Student: Which surface does this minibinder cover on its target, the minor tail protein from Gordonia soli?

Target: MRLMQIVSAPPPVQAIAFDQAAGATATNADASVTMTTPACTLIIAVSNNIIGSASVTVDGVAPTLLGTSGNMRLYTATVAAGSHTITTTGGGSWRTLIVTAYTGVTTVSGLVTANASSTTPSVTPTGSGVLAVGAFLGPNVSAAGTTSNGDIRAKQASANTSYNLAMADRASTPVSLTQASAAWNGAGVWLS

Starting binder: MSDLIDALSRLQDEIAAANPDEFSFVARRARADPSPASPLREVEATVGGRVRRYRLEDGRLREI

Predicted structure:
């Protein structure tokens, strides 16, 4: 039996990792942002004062709607490496979005929504996964003093504070914020 | 420490005081240090159709 001097590394294992974040807000106009990403999964939160009439595109194509929590909707899309434009159109005057990009994701699951008036916006996606992602709508979710039990990935203010957004992730549930007390809506998913 | 998120929140507040109808940003790692563990260091913001670029230095976003 011959022992080889050359040791080949095993193939890289793709762990789920946060890549980058983007946000956009507009009044009486489309809110839009262009990101250059690796191949990845996007989690997109959109707020709008007439959310039922709002539309979202990723490179001109509608992403998958995951769910609706009050005046916020959460979407996902899988994109190739390259430049991607995310746009929300329609609905009312106050249009706001956050996009978070994650590599290594196979499945998005366990959608949950929640809402209250409290200091602790919180979501617990159902089932299990690797990384839980929470999106939050409310006047205080994006304030400078608002923190999370996980990692806040983006905050995006709106000209109308009722449509402010934040996104956070955590390797466990719940995904929560700590804020000055106010009304909020939340939506959360697992990434696997 | 999430220094970029705090700095970006302050930048958004300053931009909002100037009352632009449109604002967007992308926050990413420094190109020289792309490891998934690396913190976000760079922001490209579009304010009223004009692109501005920032780097996090000493807890603040500085335009570059």
């Amino acid at each position: 039996m011959r022992l080889m001097q050359i040791v080949s590394a095993p193939p890289p294992v793709q762990a789920i990792a946060f890549d980058q974040a983007a946000g956009a807000t507009a009044t009486n106009a489309d809110a839009s942002v262009t990101m250059t990403t690796p191949a990845c999964t996007l989690i997109i939160a959109v707020s709008n004062n007439i959310i039922g009439s709002a539309s979202v595109t990723v490179d001109g194509v509608a992403p998958t709607l995951l769910g609706t929590s009050g005046n916020m909707r959460l979407y996902t899309a899988t994109v190739a490496a390259g430049s991607h434009t995310i746009t929300t159109t329609g609905g009312g005057s106050w249009r706001t979005l956050i996009v978070t990009a994650y590599t290594g994701v196979t499945t998005v699951s366990g959608l949950v929504t929640a809402n209250a008036s409290s200091t602790t916006p919180s979501v617990t996606p159902t089932g299990s996964g690797v990384l839980a992602v929470g999106a939050f709508l409310g006047p205080n979710v994006s304030a400078a003093g608002t923190t999370s039990n996980g990692d806040i990935r983006a905050k995006q203010a709106s000209a109308n504070t009722s449509y402010n957004l934040a996104m956070a992730d955590r390797a466990s549930t719940p995904v929560s914020l700590t804020q000055a007390s106010a009304a909020w809506n939340g939506a959360g998913v697992w990434l696997s | 420490m999430s220094d970029l998120i705090d700095a970006l929140s302050r930048l958004q507040d300053e931009i909002a005081a100037a009352n632009p109808d449109e604002f967007s940003f992308v926050a990413r790692r420094a190109r020289a240090d792309p490891s998934p563990a690396s913190p976000l260091r760079e922001v490209e913001a579009t304010v009223g159709g004009r692109v501005r670029r920032y780097r996090l230095e000493d807890g603040r976003l500085r335009e570059i």

Tutor: Mostly strands. The binder's first strand pairs with the target's A21 to T27, while its first helix lies against the target's I152 to A157. All structures and outcomes here are computed, not measured. Each design is compared with the template, the best one so far.

Student: What does F23K do in the binder's strand?

Tutor: It is strongly disfavored by the calculation. F23 made a backbone hydrogen bond with target T25 and rested against Q156. With lysine, no reliable complex emerges, suggesting that a flexible, charged chain cannot replace the ring.

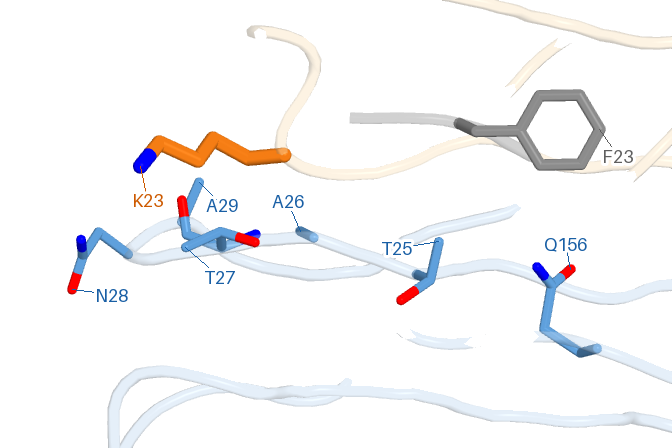
F23K near target T25 and Q156, with old side chains gray, new ones orange and target residues blue. These views use one predicted model apiece and draw its polar contacts as dashes; only those that persist from model to model count as bonds in the text.

Student: And I5R, F25V and R28K together?

Tutor: A much poorer predicted binder, with no dependable placement. Helix residue I5 lay against target I152 and K155, strand residue F25 covered A22 and G23, and R28 only grazed Q20. Lost hydrophobic contact is plausible, but no single replacement can be blamed.

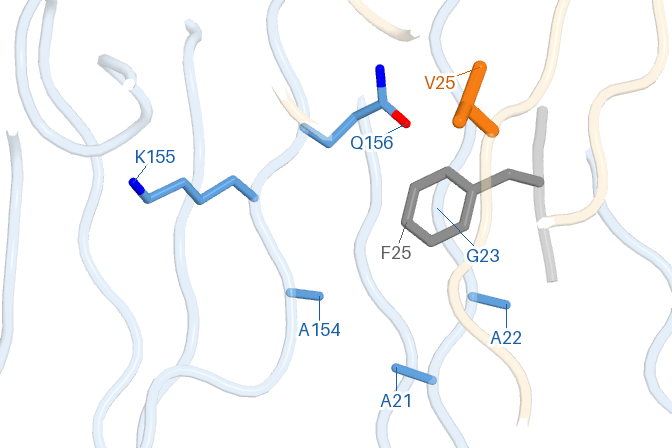
F25V near target A22 and G23.

Student: How about I5E and D6N in the helix, with P36W in a loop?

Tutor: The modelled interface deteriorates sharply, leaving the binder's position uncertain. D6 and P36 hardly reached the target, so charge at hydrophobic position 5 is a suspect, though untested alone.

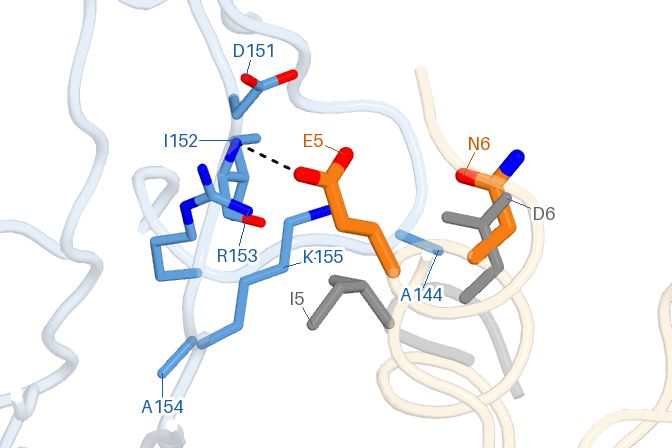
I5E and D6N near target A144, I152 and K155.

Student: Q12A, V26R and R29Y?

Tutor: The calculation heavily disfavors them, finding no convincing arrangement. Helix residue Q12 hydrogen-bonded to target K155, Q156 and A157, V26 touched M35, and loop residue R29 formed a salt bridge with D19. Any of these losses could matter.

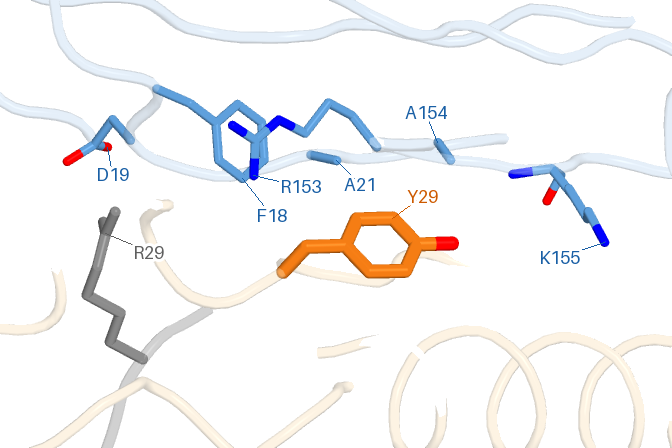
R29Y near target F18 and D19.

Student: What about E22W alone?

Tutor: It gives a far poorer predicted binder. E22, early in the strand, sat against target A26 and A29. Tryptophan yields no trustworthy complex, perhaps because it is too bulky there.

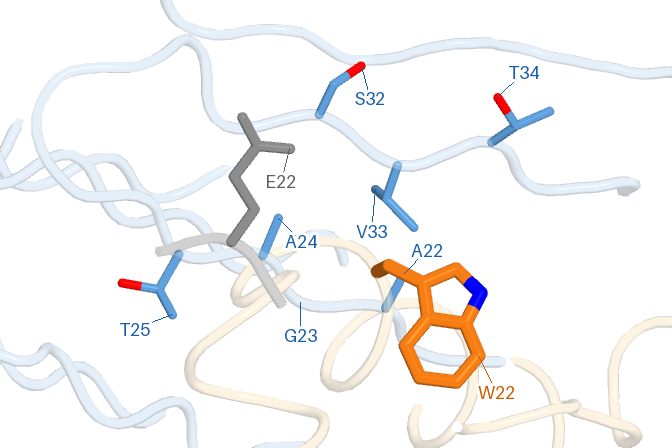
E22W near target A24, T25 and V33.

Student: Suppose the strand takes S24N, V26Q and A27Q.

Tutor: The modelled interface deteriorates greatly. N24 gains a hydrogen bond to target S32's backbone, and Q27 adds bonds to A21 and R153. However, positions 24 and 26 lose V33 and M35, and R29 loses its bond to F18. The new polar contacts apparently don't compensate.

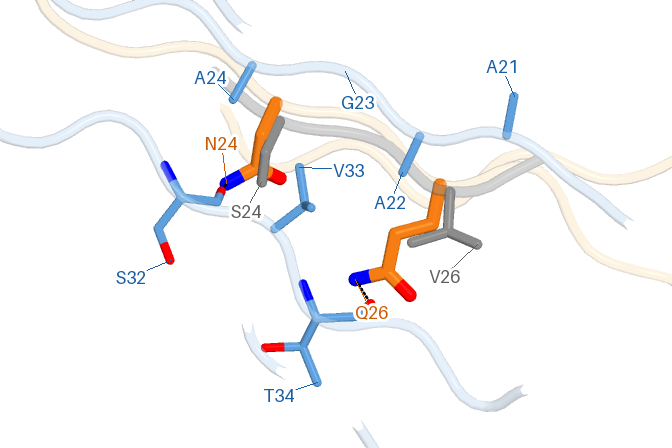
V26Q and S24N near target A22, S32 and V33.

Student: F23Y, F25L and R29I?

Tutor: Strongly disfavored, with no settled binding geometry. Position 23 stays aromatic, but the ring over target A22 and G23 goes, as does the charge that paired with D19. Their effects can't be separated.

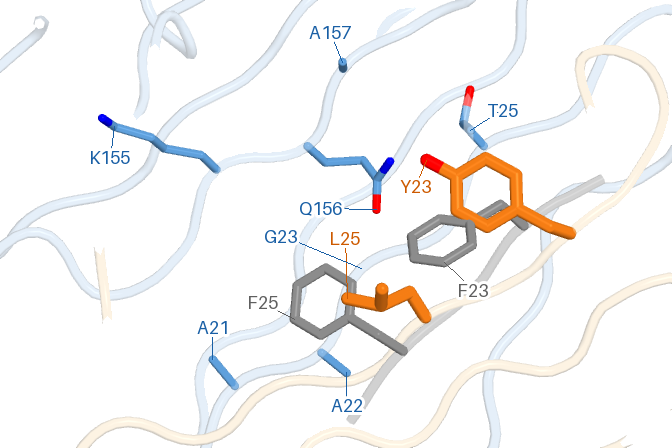
F23Y and F25L near target G23, T25 and Q156.

Student: And F25S by itself?

Tutor: Predicted binding is far poorer, and the binder cannot be placed reliably. Serine could still make the backbone bond to target G23, so the missing ring probably matters: glycine and alanine leave a flat patch for it to cover.

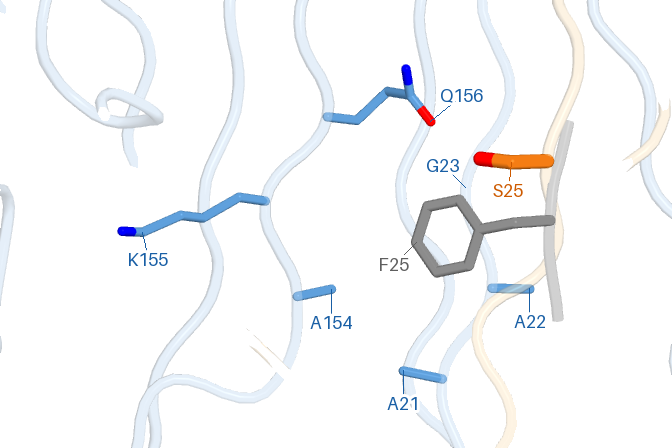
F25S near target A22 and G23.

Student: What happens with L4F in the helix?

Tutor: The calculation favors it, and it becomes the template. Neither side chain touches the target steadily, so any effect is presumably indirect. Binder D6 gains a hydrogen bond to target G145's backbone and F25 reaches Q156, while Q12 loses its bond to Q156.

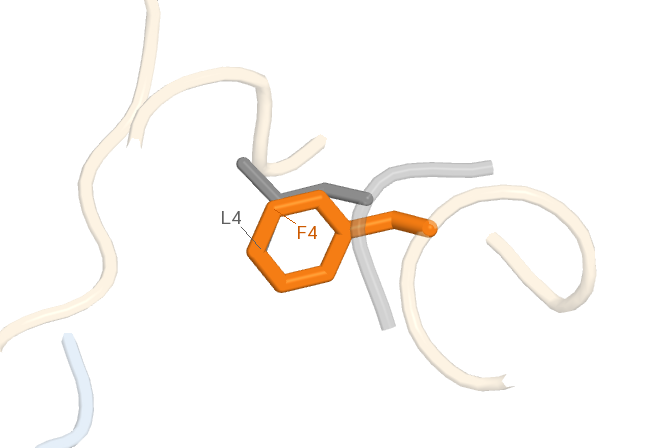
L4F, with no target residue close enough to draw.

Student: Next, F23Y and F25Y, with R31P in a loop?

Tutor: The modelled interface improves, and all three carry forward. Both rings keep their strand pairing, while Y23 adds a hydrogen bond to target Q156 and Y25 one to K155's backbone. Tyrosine offers a ring plus a polar tip. Position 31 has no steady contact before or after, and individual credit is unclear.

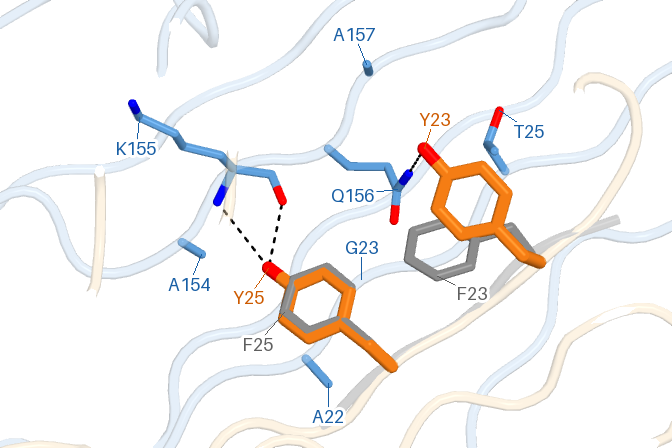
F25Y and F23Y near target G23, T25, K155 and Q156.

Student: L8Q, V26L and R29Y?

Tutor: That design is heavily disfavored and has no credible docked structure. Helix residue L8 only brushed target K155, and V26 met M35. The salt bridge to D19 is again removed, though again amid other replacements.

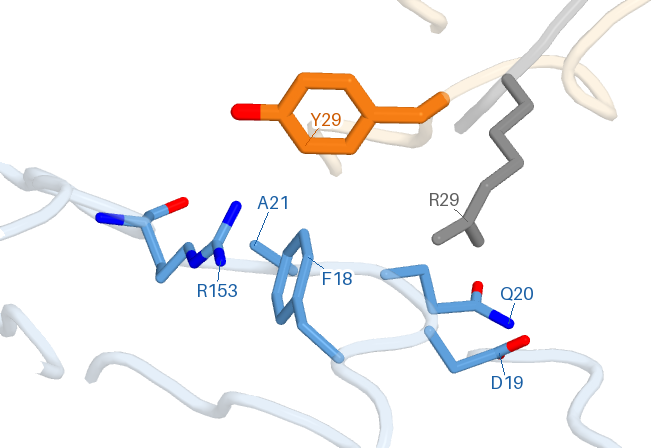
R29Y near target F18, D19 and Q20.

Student: What of Q12R, Y25M and L40N?

Tutor: They make a much poorer predicted binder. R12 trades backbone bonds with target K155 and A157 for one with S142. M25 keeps only its backbone pairing with G23, and loop residue N40 scarcely reaches F18, which leucine lay against. Several anchors weaken together.

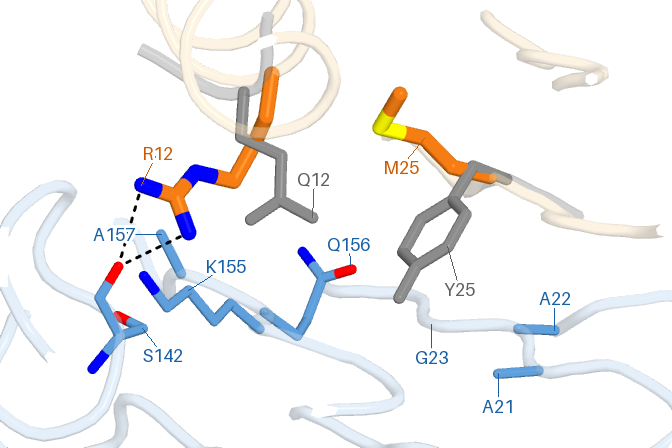
Y25M and Q12R near target G23, S142, K155 and A157.

Student: And simply reverting with Y25F?

Tutor: The modelled interface is about as good, and the template keeps Y25. Phenylalanine loses the bond to target K155 but still covers A22 and G23, so the ring seems more important than the hydroxyl.

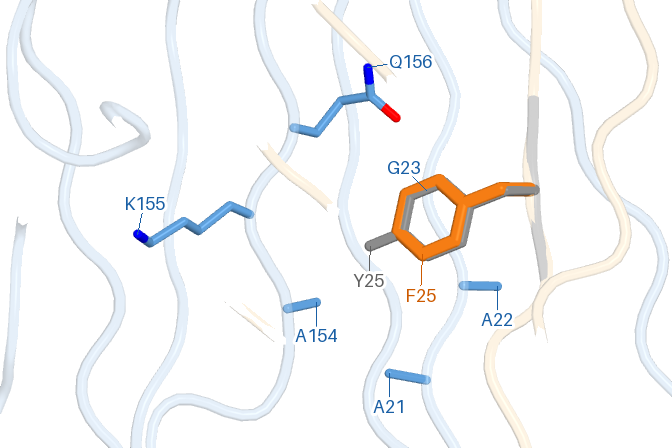
Y25F near target A22, G23 and K155.

Student: How do I5F, E22D and Y23I fare?

Tutor: They are disfavored by the calculation. F5 adds contact with target A154 and D22 keeps A26, but I23 loses Q156 entirely, and V26 loses M35. Those losses may outweigh the gains.

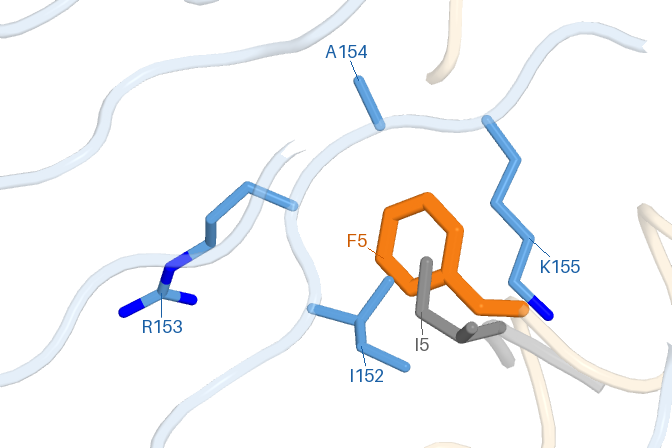
I5F near target I152, R153, A154 and K155.

Student: D6W and A18S in the helix, plus E22A?

Tutor: This is a better predicted binder and the new template. W6 exchanges a hydrogen bond to target G145 for nonpolar contact with A144. A22 still touches target A26, so glutamate looks dispensable. Position 18 makes no steady contact either way. Which replacement helps is unresolved.

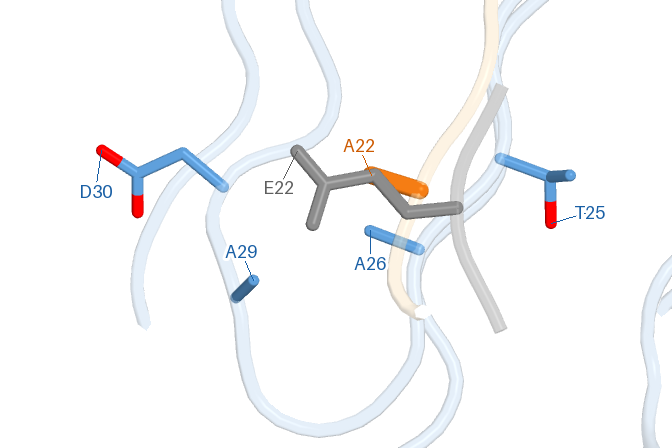
E22A near target A26 and A29.

Student: What does Y25A do?

Tutor: The modelled interface deteriorates severely. The backbone bond to target G23 survives, but the cover over A22 and G23 and the bond to K155 vanish. Binder Y23 also loses its packing against Q156, and S24 against V33, so the ring may steady its neighbors.

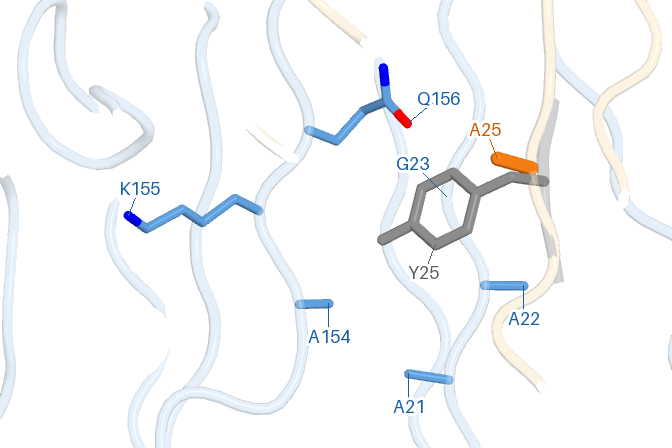
Y25A near target A22, G23 and K155.

Student: And I5V, Y25F and R29L?

Tutor: The calculation strongly disfavors them, and no clear complex forms. Y25F alone was neutral on the previous template, so suspicion falls on shrinking I5 beside target I152, or removing R29's hydrogen bonds to F18 and D19.

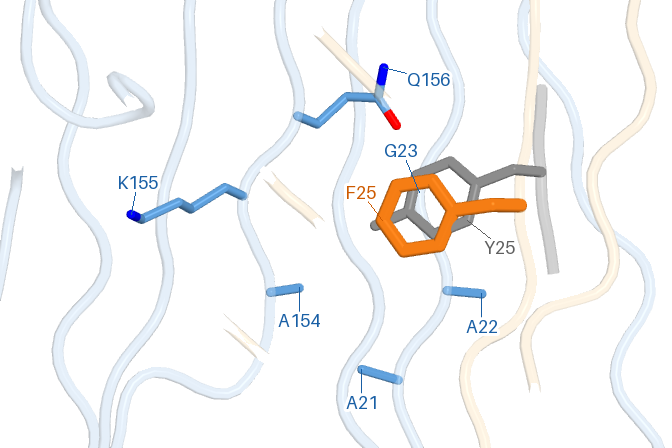
Y25F near target G23, K155 and Q156.

Student: Which design is best overall?

Tutor: The one carrying L4F, D6W, A18S, E22A, F23Y, F25Y and R31P. It is a far better predicted binder than the start, with a confidently modelled interface.

Final binder: MSDFIWALSRLQDEIAASNPDAYSYVARRAPADPSPASPLREVEATVGGRVRRYRLEDGRLREI

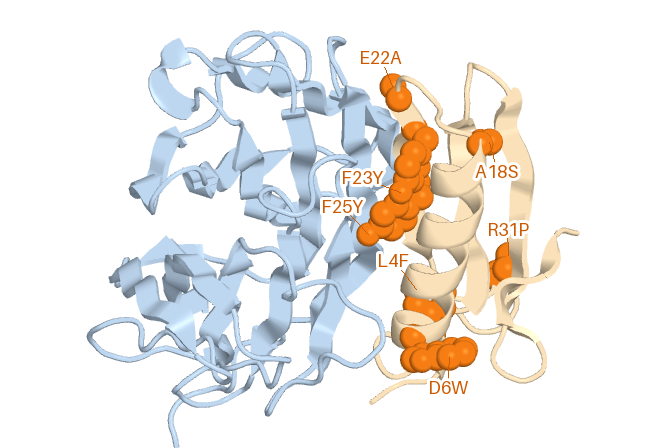
The final complex, with the target pale blue, the binder pale orange and replaced side chains as orange spheres.

Student: So what does this target want?

Tutor: The predictions favor a binder strand paired with target A21, G23, T25 and T27, carrying two aromatic rings. Position 25 takes tyrosine or phenylalanine over target A22 and G23, and position 23 takes either against Q156. Small residues at 25, lysine at 23 and tryptophan at 22 are the clearest things to avoid, while alanine at 22 is accommodated.

On less direct evidence, since these positions changed only in combinations, the predictions also favor keeping I5 against target I152, Q12 bonded to the backbone of K155 and A157, V26 against M35, R29 beside D19 and L40 against F18, with W6 welcome at A144. They argue against trading those hydrophobic contacts for extra hydrogen bonds.